Scientist: How can a small helical binder grip a site where a polar loop and an arginine sit beside exposed hydrophobic side chains? Polar groups need partners to replace the water they lose, while greasy ones need a close fit. The target is a beta-lactamase hydrolase-like protein phosphatase-like domain-containing protein from Alphaproteobacteria, possibly just one domain of it.

Target sequence: MDIRKITDRYNVSPQINPEDAPAIKAAGITTVICNRPDAEVPPSHQSDAMREAVEAAGLRFEVLPITHQTMTPDRVAQQAALVDASEGPVLAYCASGTRCSILWALSQAGKQSSDAILSAVAQAGYDLGALRPTLDAAAAAQR

Starting minibinder, 63 residues: QSAEELVKKIKNLSPEDRKEADEFIEKLRRGDIFMYDKIYDLLVSRGIKDINGQLIKKAVELL

Colleague: All structures and binding effects here are computed, not measured. The binder's third helix lies against the target's A95 and S96 loop, R99 and nearby hydrophobic residues, while its fourth helix meets target G125 and D127. Each variant carries binder mutations and is compared with the working design, the best so far, which it replaces only by ranking higher.

Scientist: What do Y36F and D41S do together? In helix 3, binder Y36 grazes target S96, T98 and D127, while binder D41 forms a salt bridge with target R36, near the like-charged target E40.

Colleague: The variant ranks lower, and the model cannot place it reliably. Losing the salt bridge or the tyrosine hydroxyl may outweigh any relief of charge repulsion, but the pair doesn't separate those effects.

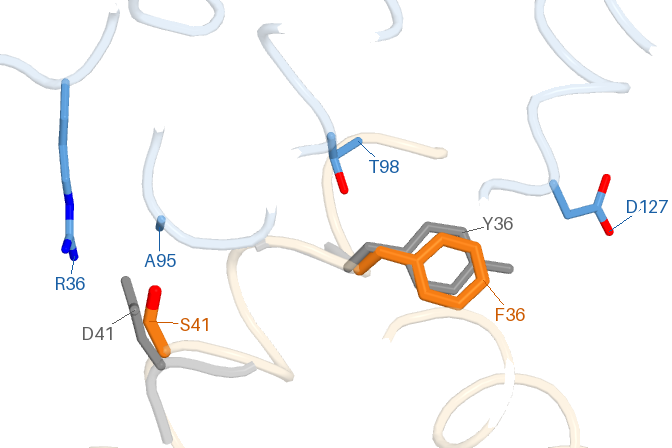
Y36F and D41S near target R36, A95, T98 and D127, with old side chains gray, new ones orange and target residues blue. Only one of the repeated predictions is pictured each time, with dashes for its possible hydrogen bonds; the description keeps to bonds found in a majority of the models.

Scientist: And I33Y with N52Y? Binder I33, in helix 3, rests against target I102, L128 and L131, and the binder's loop residue N52 brushes target D2 and R4.

Colleague: This comes out behind in the prediction, with no dependable binding arrangement. A bulky ring with a polar tip may suit that aliphatic patch poorly, though either tyrosine could be responsible.

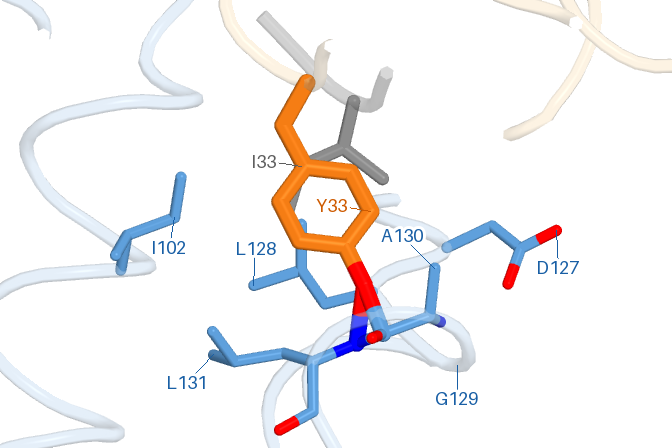
I33Y beside target I102, L128, A130 and L131.

Scientist: In helix 4, binder Q54 lies against target G125, and their backbones share a hydrogen bond. What about Q54I?

Colleague: The predicted effect is positive, and this becomes the working design. Isoleucine keeps the backbone bond and extends its packing to target Y126 and D127. Elsewhere, binder Y36 gains a hydrogen bond to target D127, the backbone of binder I51 bonds to target R4, and binder N52 meets target G125. Binder D41 also no longer sits close to target E40. A branched, nonpolar side chain probably seats against the target loop better than flexible glutamine.

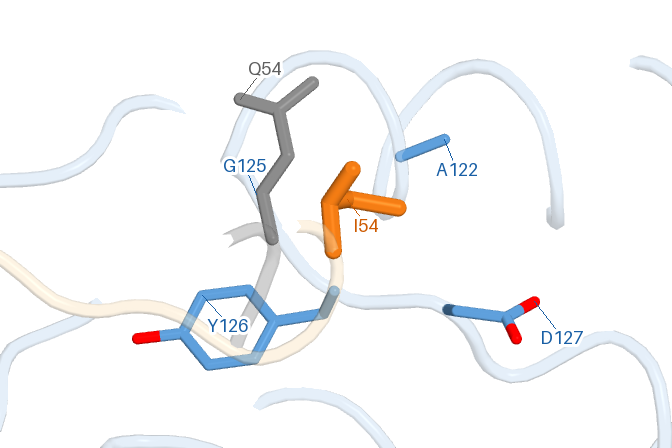
Q54I with target A122, G125, Y126 and D127.

Scientist: Binder A21, in helix 2, has no lasting target contact. How does A21L fare?

Colleague: It ranks higher and is carried forward. Leucine makes no steady target contact either, although binder Y36 now leans on target T98. Better packing within the binder is possible, but the contacts don't establish a cause.

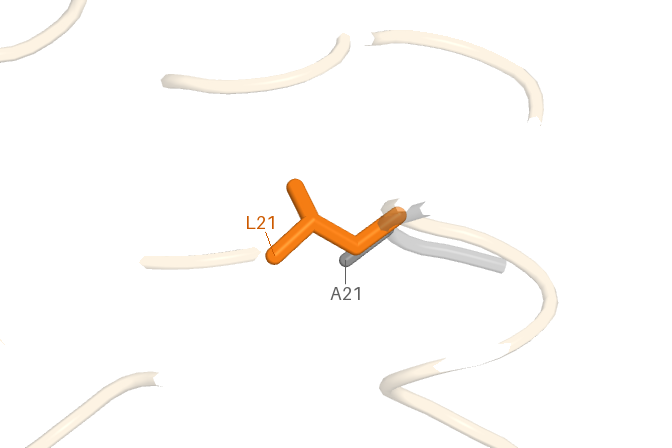
A21L, with no target residue close enough to draw.

Scientist: What happens with D37N? Binder D37, in helix 3, touches target A95, hydrogen-bonds to the backbone and side chain of S96, and forms a salt bridge with R99.

Colleague: The variant is far less likely to bind, by the model, and has no trustworthy pose. Asparagine is nearly the same size, but it is neutral and swaps an acceptor oxygen for a donor group. That suggests the loop and arginine favor the carboxylate itself.

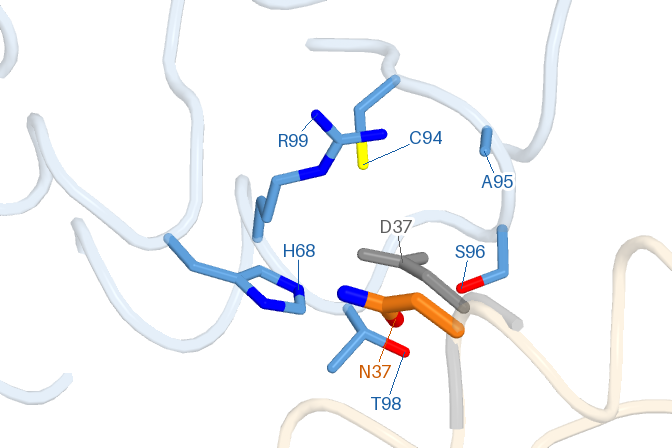
D37N laid onto the earlier design's pose, near target C94, A95, S96 and R99.

Scientist: How about F34I with I51D? Binder F34, in helix 3, nestles among target H68, M71, R99 and I102, while the binder's loop residue I51 has that backbone bond to target R4.

Colleague: The pair is computed to be strongly unfavorable, and its placement is uncertain. Isoleucine may not cover the surface that a flat ring does. Aspartate could also disturb the binder loop, despite the nearby arginine.

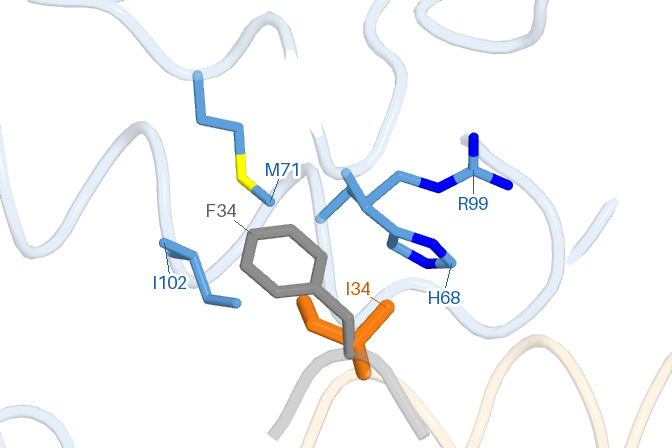
F34I among target H68, M71, R99 and I102.

Scientist: Binder I33 currently contacts target I102 and L131. What does I33L change?

Colleague: The ranking is essentially unchanged, so isoleucine stays. Leucine also reaches target L128 and A130, but binder F34 loses target I102, and binder Y36 loses its packing and hydrogen bond with target D127. The gains and losses plausibly cancel.

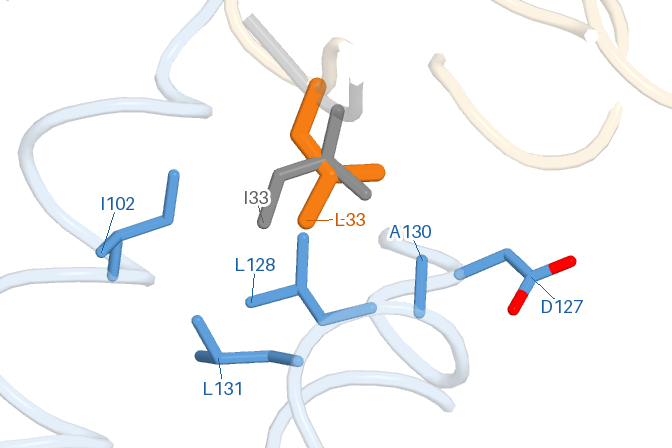
I33L beside target I102, L128, A130 and L131.

Scientist: Suppose I33F, at that same hydrophobic patch, comes with D37V, which replaces the partner of target S96 and R99?

Colleague: That ranks far lower, without a settled pose. Valine can supply neither the side-chain hydrogen bonds nor the charge. Given D37N, this could be explanation enough, leaving phenylalanine's own effect unknown.

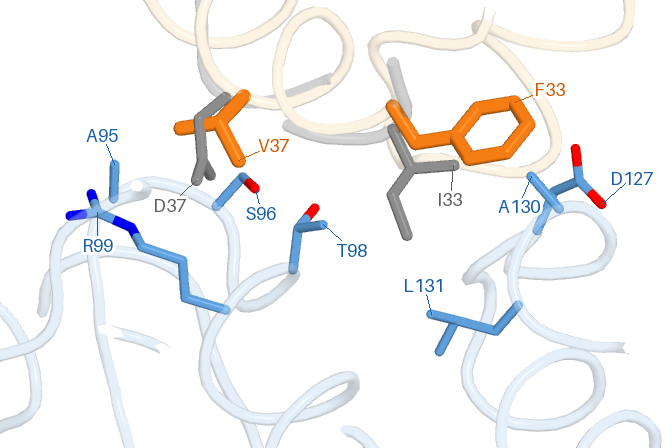
D37V and I33F laid onto the earlier design's pose, near target S96, R99, A130 and L131.

Scientist: What about E23V with D41P? Binder E23, in helix 2, has no steady target contact, and binder D41 still pairs with target R36.

Colleague: This comes out far ahead in the prediction, and both mutations join the working design. Valine has no stable target contact, and proline gives up the salt bridge and only skims target A95. Binder D37 gains a hydrogen bond to the backbone of target R99, while binder Y36 loses target D127 and binder Y40 loses target A95. Proline restricts the backbone and may reshape helix 3 so the aspartate sits better, but E23V could contribute too.

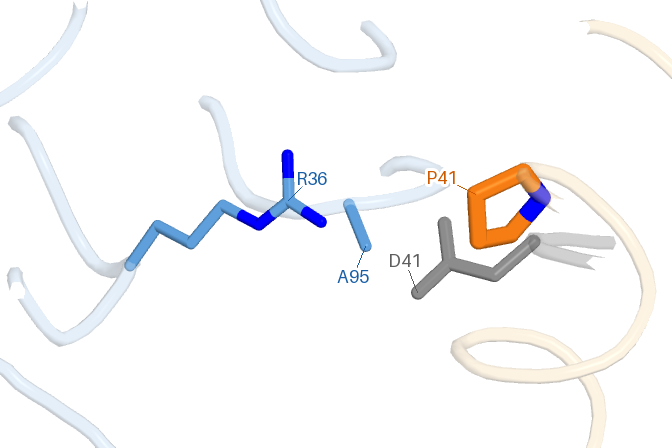
D41P near target R36 and A95.

Scientist: And D32Y with I51Y? Both are in binder loops, where D32 lightly touches target H68 and the I51 backbone bonds to target R4.

Colleague: The predicted effect is strongly negative, and no reliable complex emerges. Large rings might crowd the site or alter the loops, though the earlier contacts don't explain so large a drop.

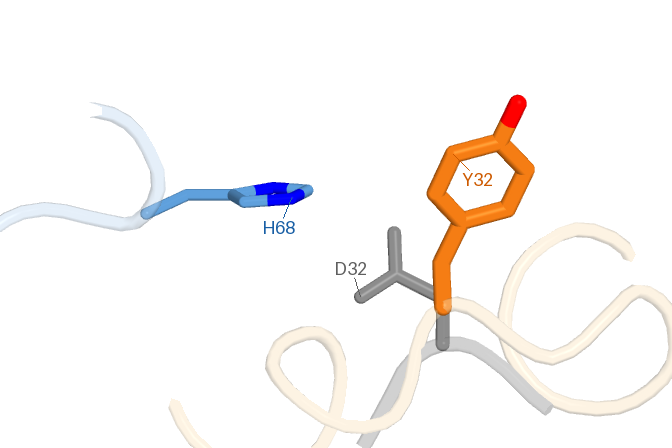
D32Y laid onto the earlier design's pose, beside target H68.

Scientist: Binder D37 now bonds to the backbones of both target S96 and R99, as well as their side chains. What does D37L do?

Colleague: It falls far behind in the prediction, with no convincing placement. Leucine branches much as aspartate does, but would probably cover those donors and the positive charge without satisfying them. This agrees with the asparagine and valine variants.

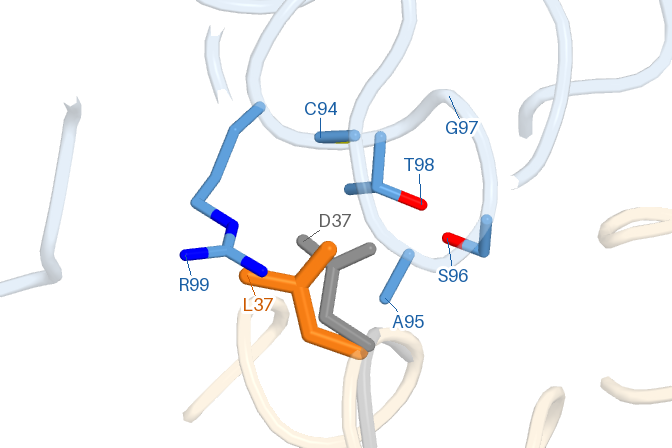
D37L laid onto the earlier design's pose, against target residues C94 through R99.

Scientist: How do I54Q and K57Y fare in helix 4? Binder I54 covers target G125, Y126 and D127, and binder K57 lies along D127 and forms a salt bridge with it.

Colleague: Binding becomes much less likely, by the model, and the pose is unresolved. Restoring glutamine undoes an earlier predicted gain, and tyrosine cannot replace lysine's charge. Both may cost something, in unknown proportions.

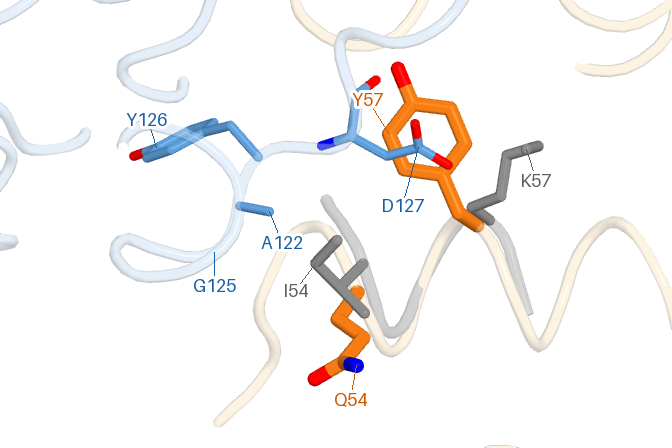
I54Q and K57Y laid onto the earlier design's pose, near target G125, Y126 and D127.

Scientist: Binder Y36 rests on target T98. What happens with Y36W?

Colleague: It ranks far lower. Tryptophan keeps the T98 contact, and binder I33 gains target A130. However, binder D37 loses its packing with target A95 and its bonds to the backbones of S96 and R99. The larger ring seems to shift the aspartate out of position.

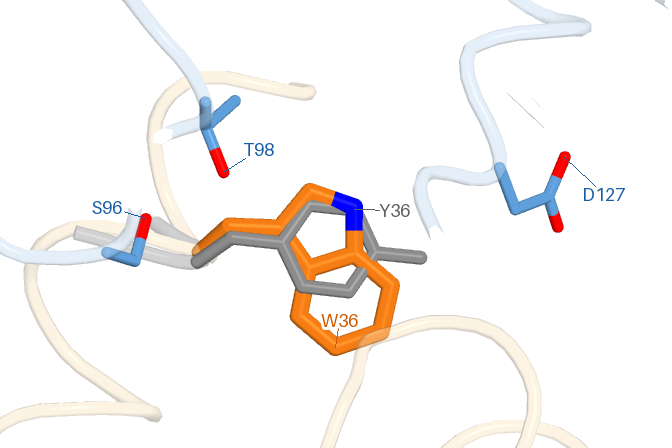
Y36W with target S96, T98 and D127.

Scientist: And G31P with F34E? The binder's loop residue G31 just reaches target A130, while binder F34 sits among target H68, M71, R99 and I102.

Colleague: Together they are computed to be highly unfavorable, with no clear docking arrangement. Glutamate might seem a match for R99, but it puts a charge beside methionine and isoleucine and removes the ring. Proline could also strain a turn that glycine permits.

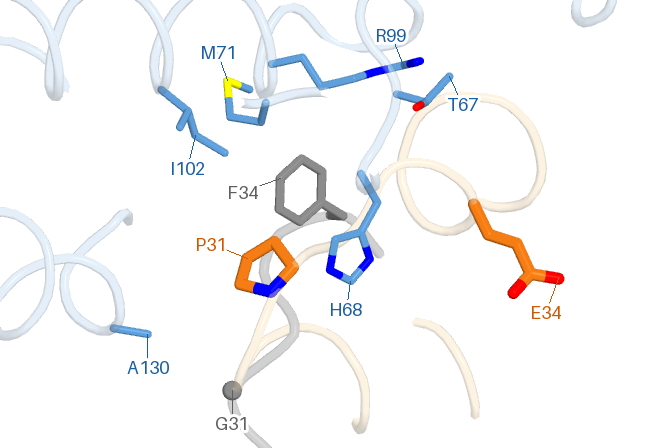
F34E and G31P laid onto the earlier design's pose, near target H68, M71, R99, I102 and A130.

Scientist: Binder P41 makes only glancing contact with target A95. What about P41L?

Colleague: The predicted effect is negative. Leucine does pack against A95, and binder Y36 regains contact with target D127. But binder D37 loses its packing with target A95 and R99 and its bond to the R99 backbone. Proline's value may therefore lie in positioning the aspartate.

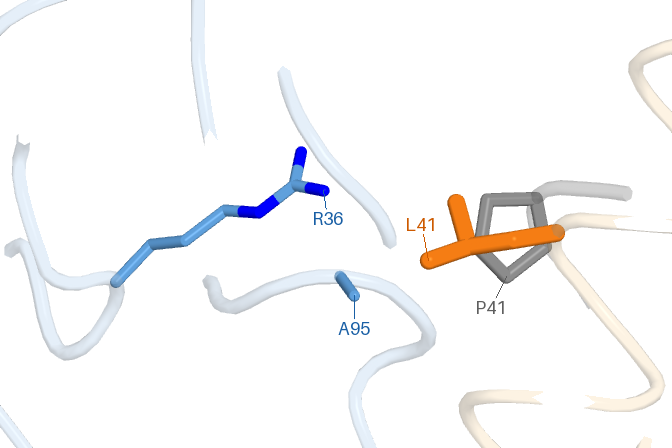
P41L near target R36 and A95.

Scientist: What comes of F34G with K57T? These replace the binder's ring beside target M71 and I102 and its salt bridge to target D127.

Colleague: The variant comes out far behind in the prediction and cannot be positioned with confidence. Glycine offers no side chain and tends to loosen helices, while threonine is short and neutral. Either loss could account for the drop.

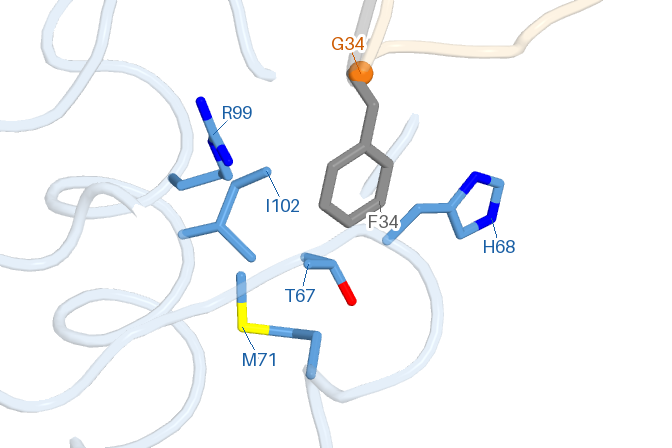
F34G laid onto the earlier design's pose, among target H68, M71, R99 and I102.

Scientist: How about D32E with I51V? Binder D32 grazes target H68, and binder I51 holds target R4 through its backbone.

Colleague: This ranks far lower and lacks a dependable pose. The contacts don't explain it, since both mutations preserve the general chemistry. The binder's loops may be sensitive to side-chain size.

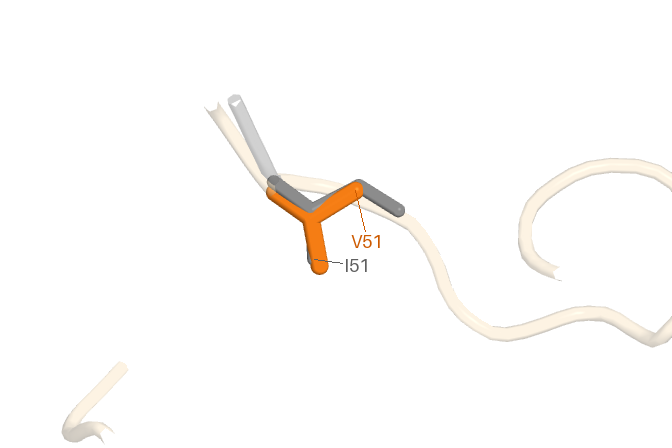
I51V, with no target residue close enough to draw.

Scientist: Which design is best overall?

Colleague: The one carrying A21L, E23V, D41P and Q54I. It ranks far higher than the start, and its interface is predicted with confidence.

Final sequence: QSAEELVKKIKNLSPEDRKELDVFIEKLRRGDIFMYDKIYPLLVSRGIKDINGILIKKAVELL

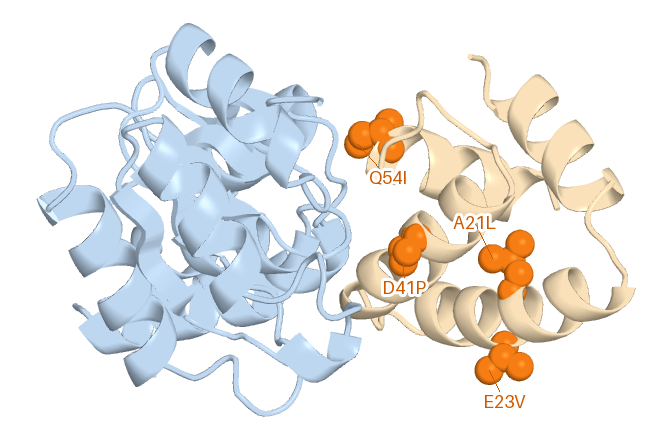
The final complex, with the target pale blue, the binder pale orange and side chains that differ from the start as orange spheres.

Scientist: So what does this target want from a binder?

Colleague: Above all, the predictions favor an aspartate at binder position 37, placed to meet the backbones and side chains of target S96 and R99. Around it they favor an aliphatic residue at binder 33, either isoleucine or leucine, against target I102 and L131. A ring at binder 34 appears to suit target H68 and M71, although it is never changed alone. Binder Y36 covers target T98, and binder Y40, which is untested, covers target P14 and S96.

At the target's G125 to D127 loop, the predictions favor backbone hydrogen bonds from binder G53 and I54, nonpolar packing from that isoleucine, and probably a positive charge at binder 57. They also favor keeping binder L21 and the V23 and P41 pair.

They argue against neutralizing binder D37, enlarging Y36 to tryptophan, or changing the loop residues D32 and I51 together. Extra contact elsewhere looks like a poor trade when it loosens the aspartate's modelled hydrogen bonds.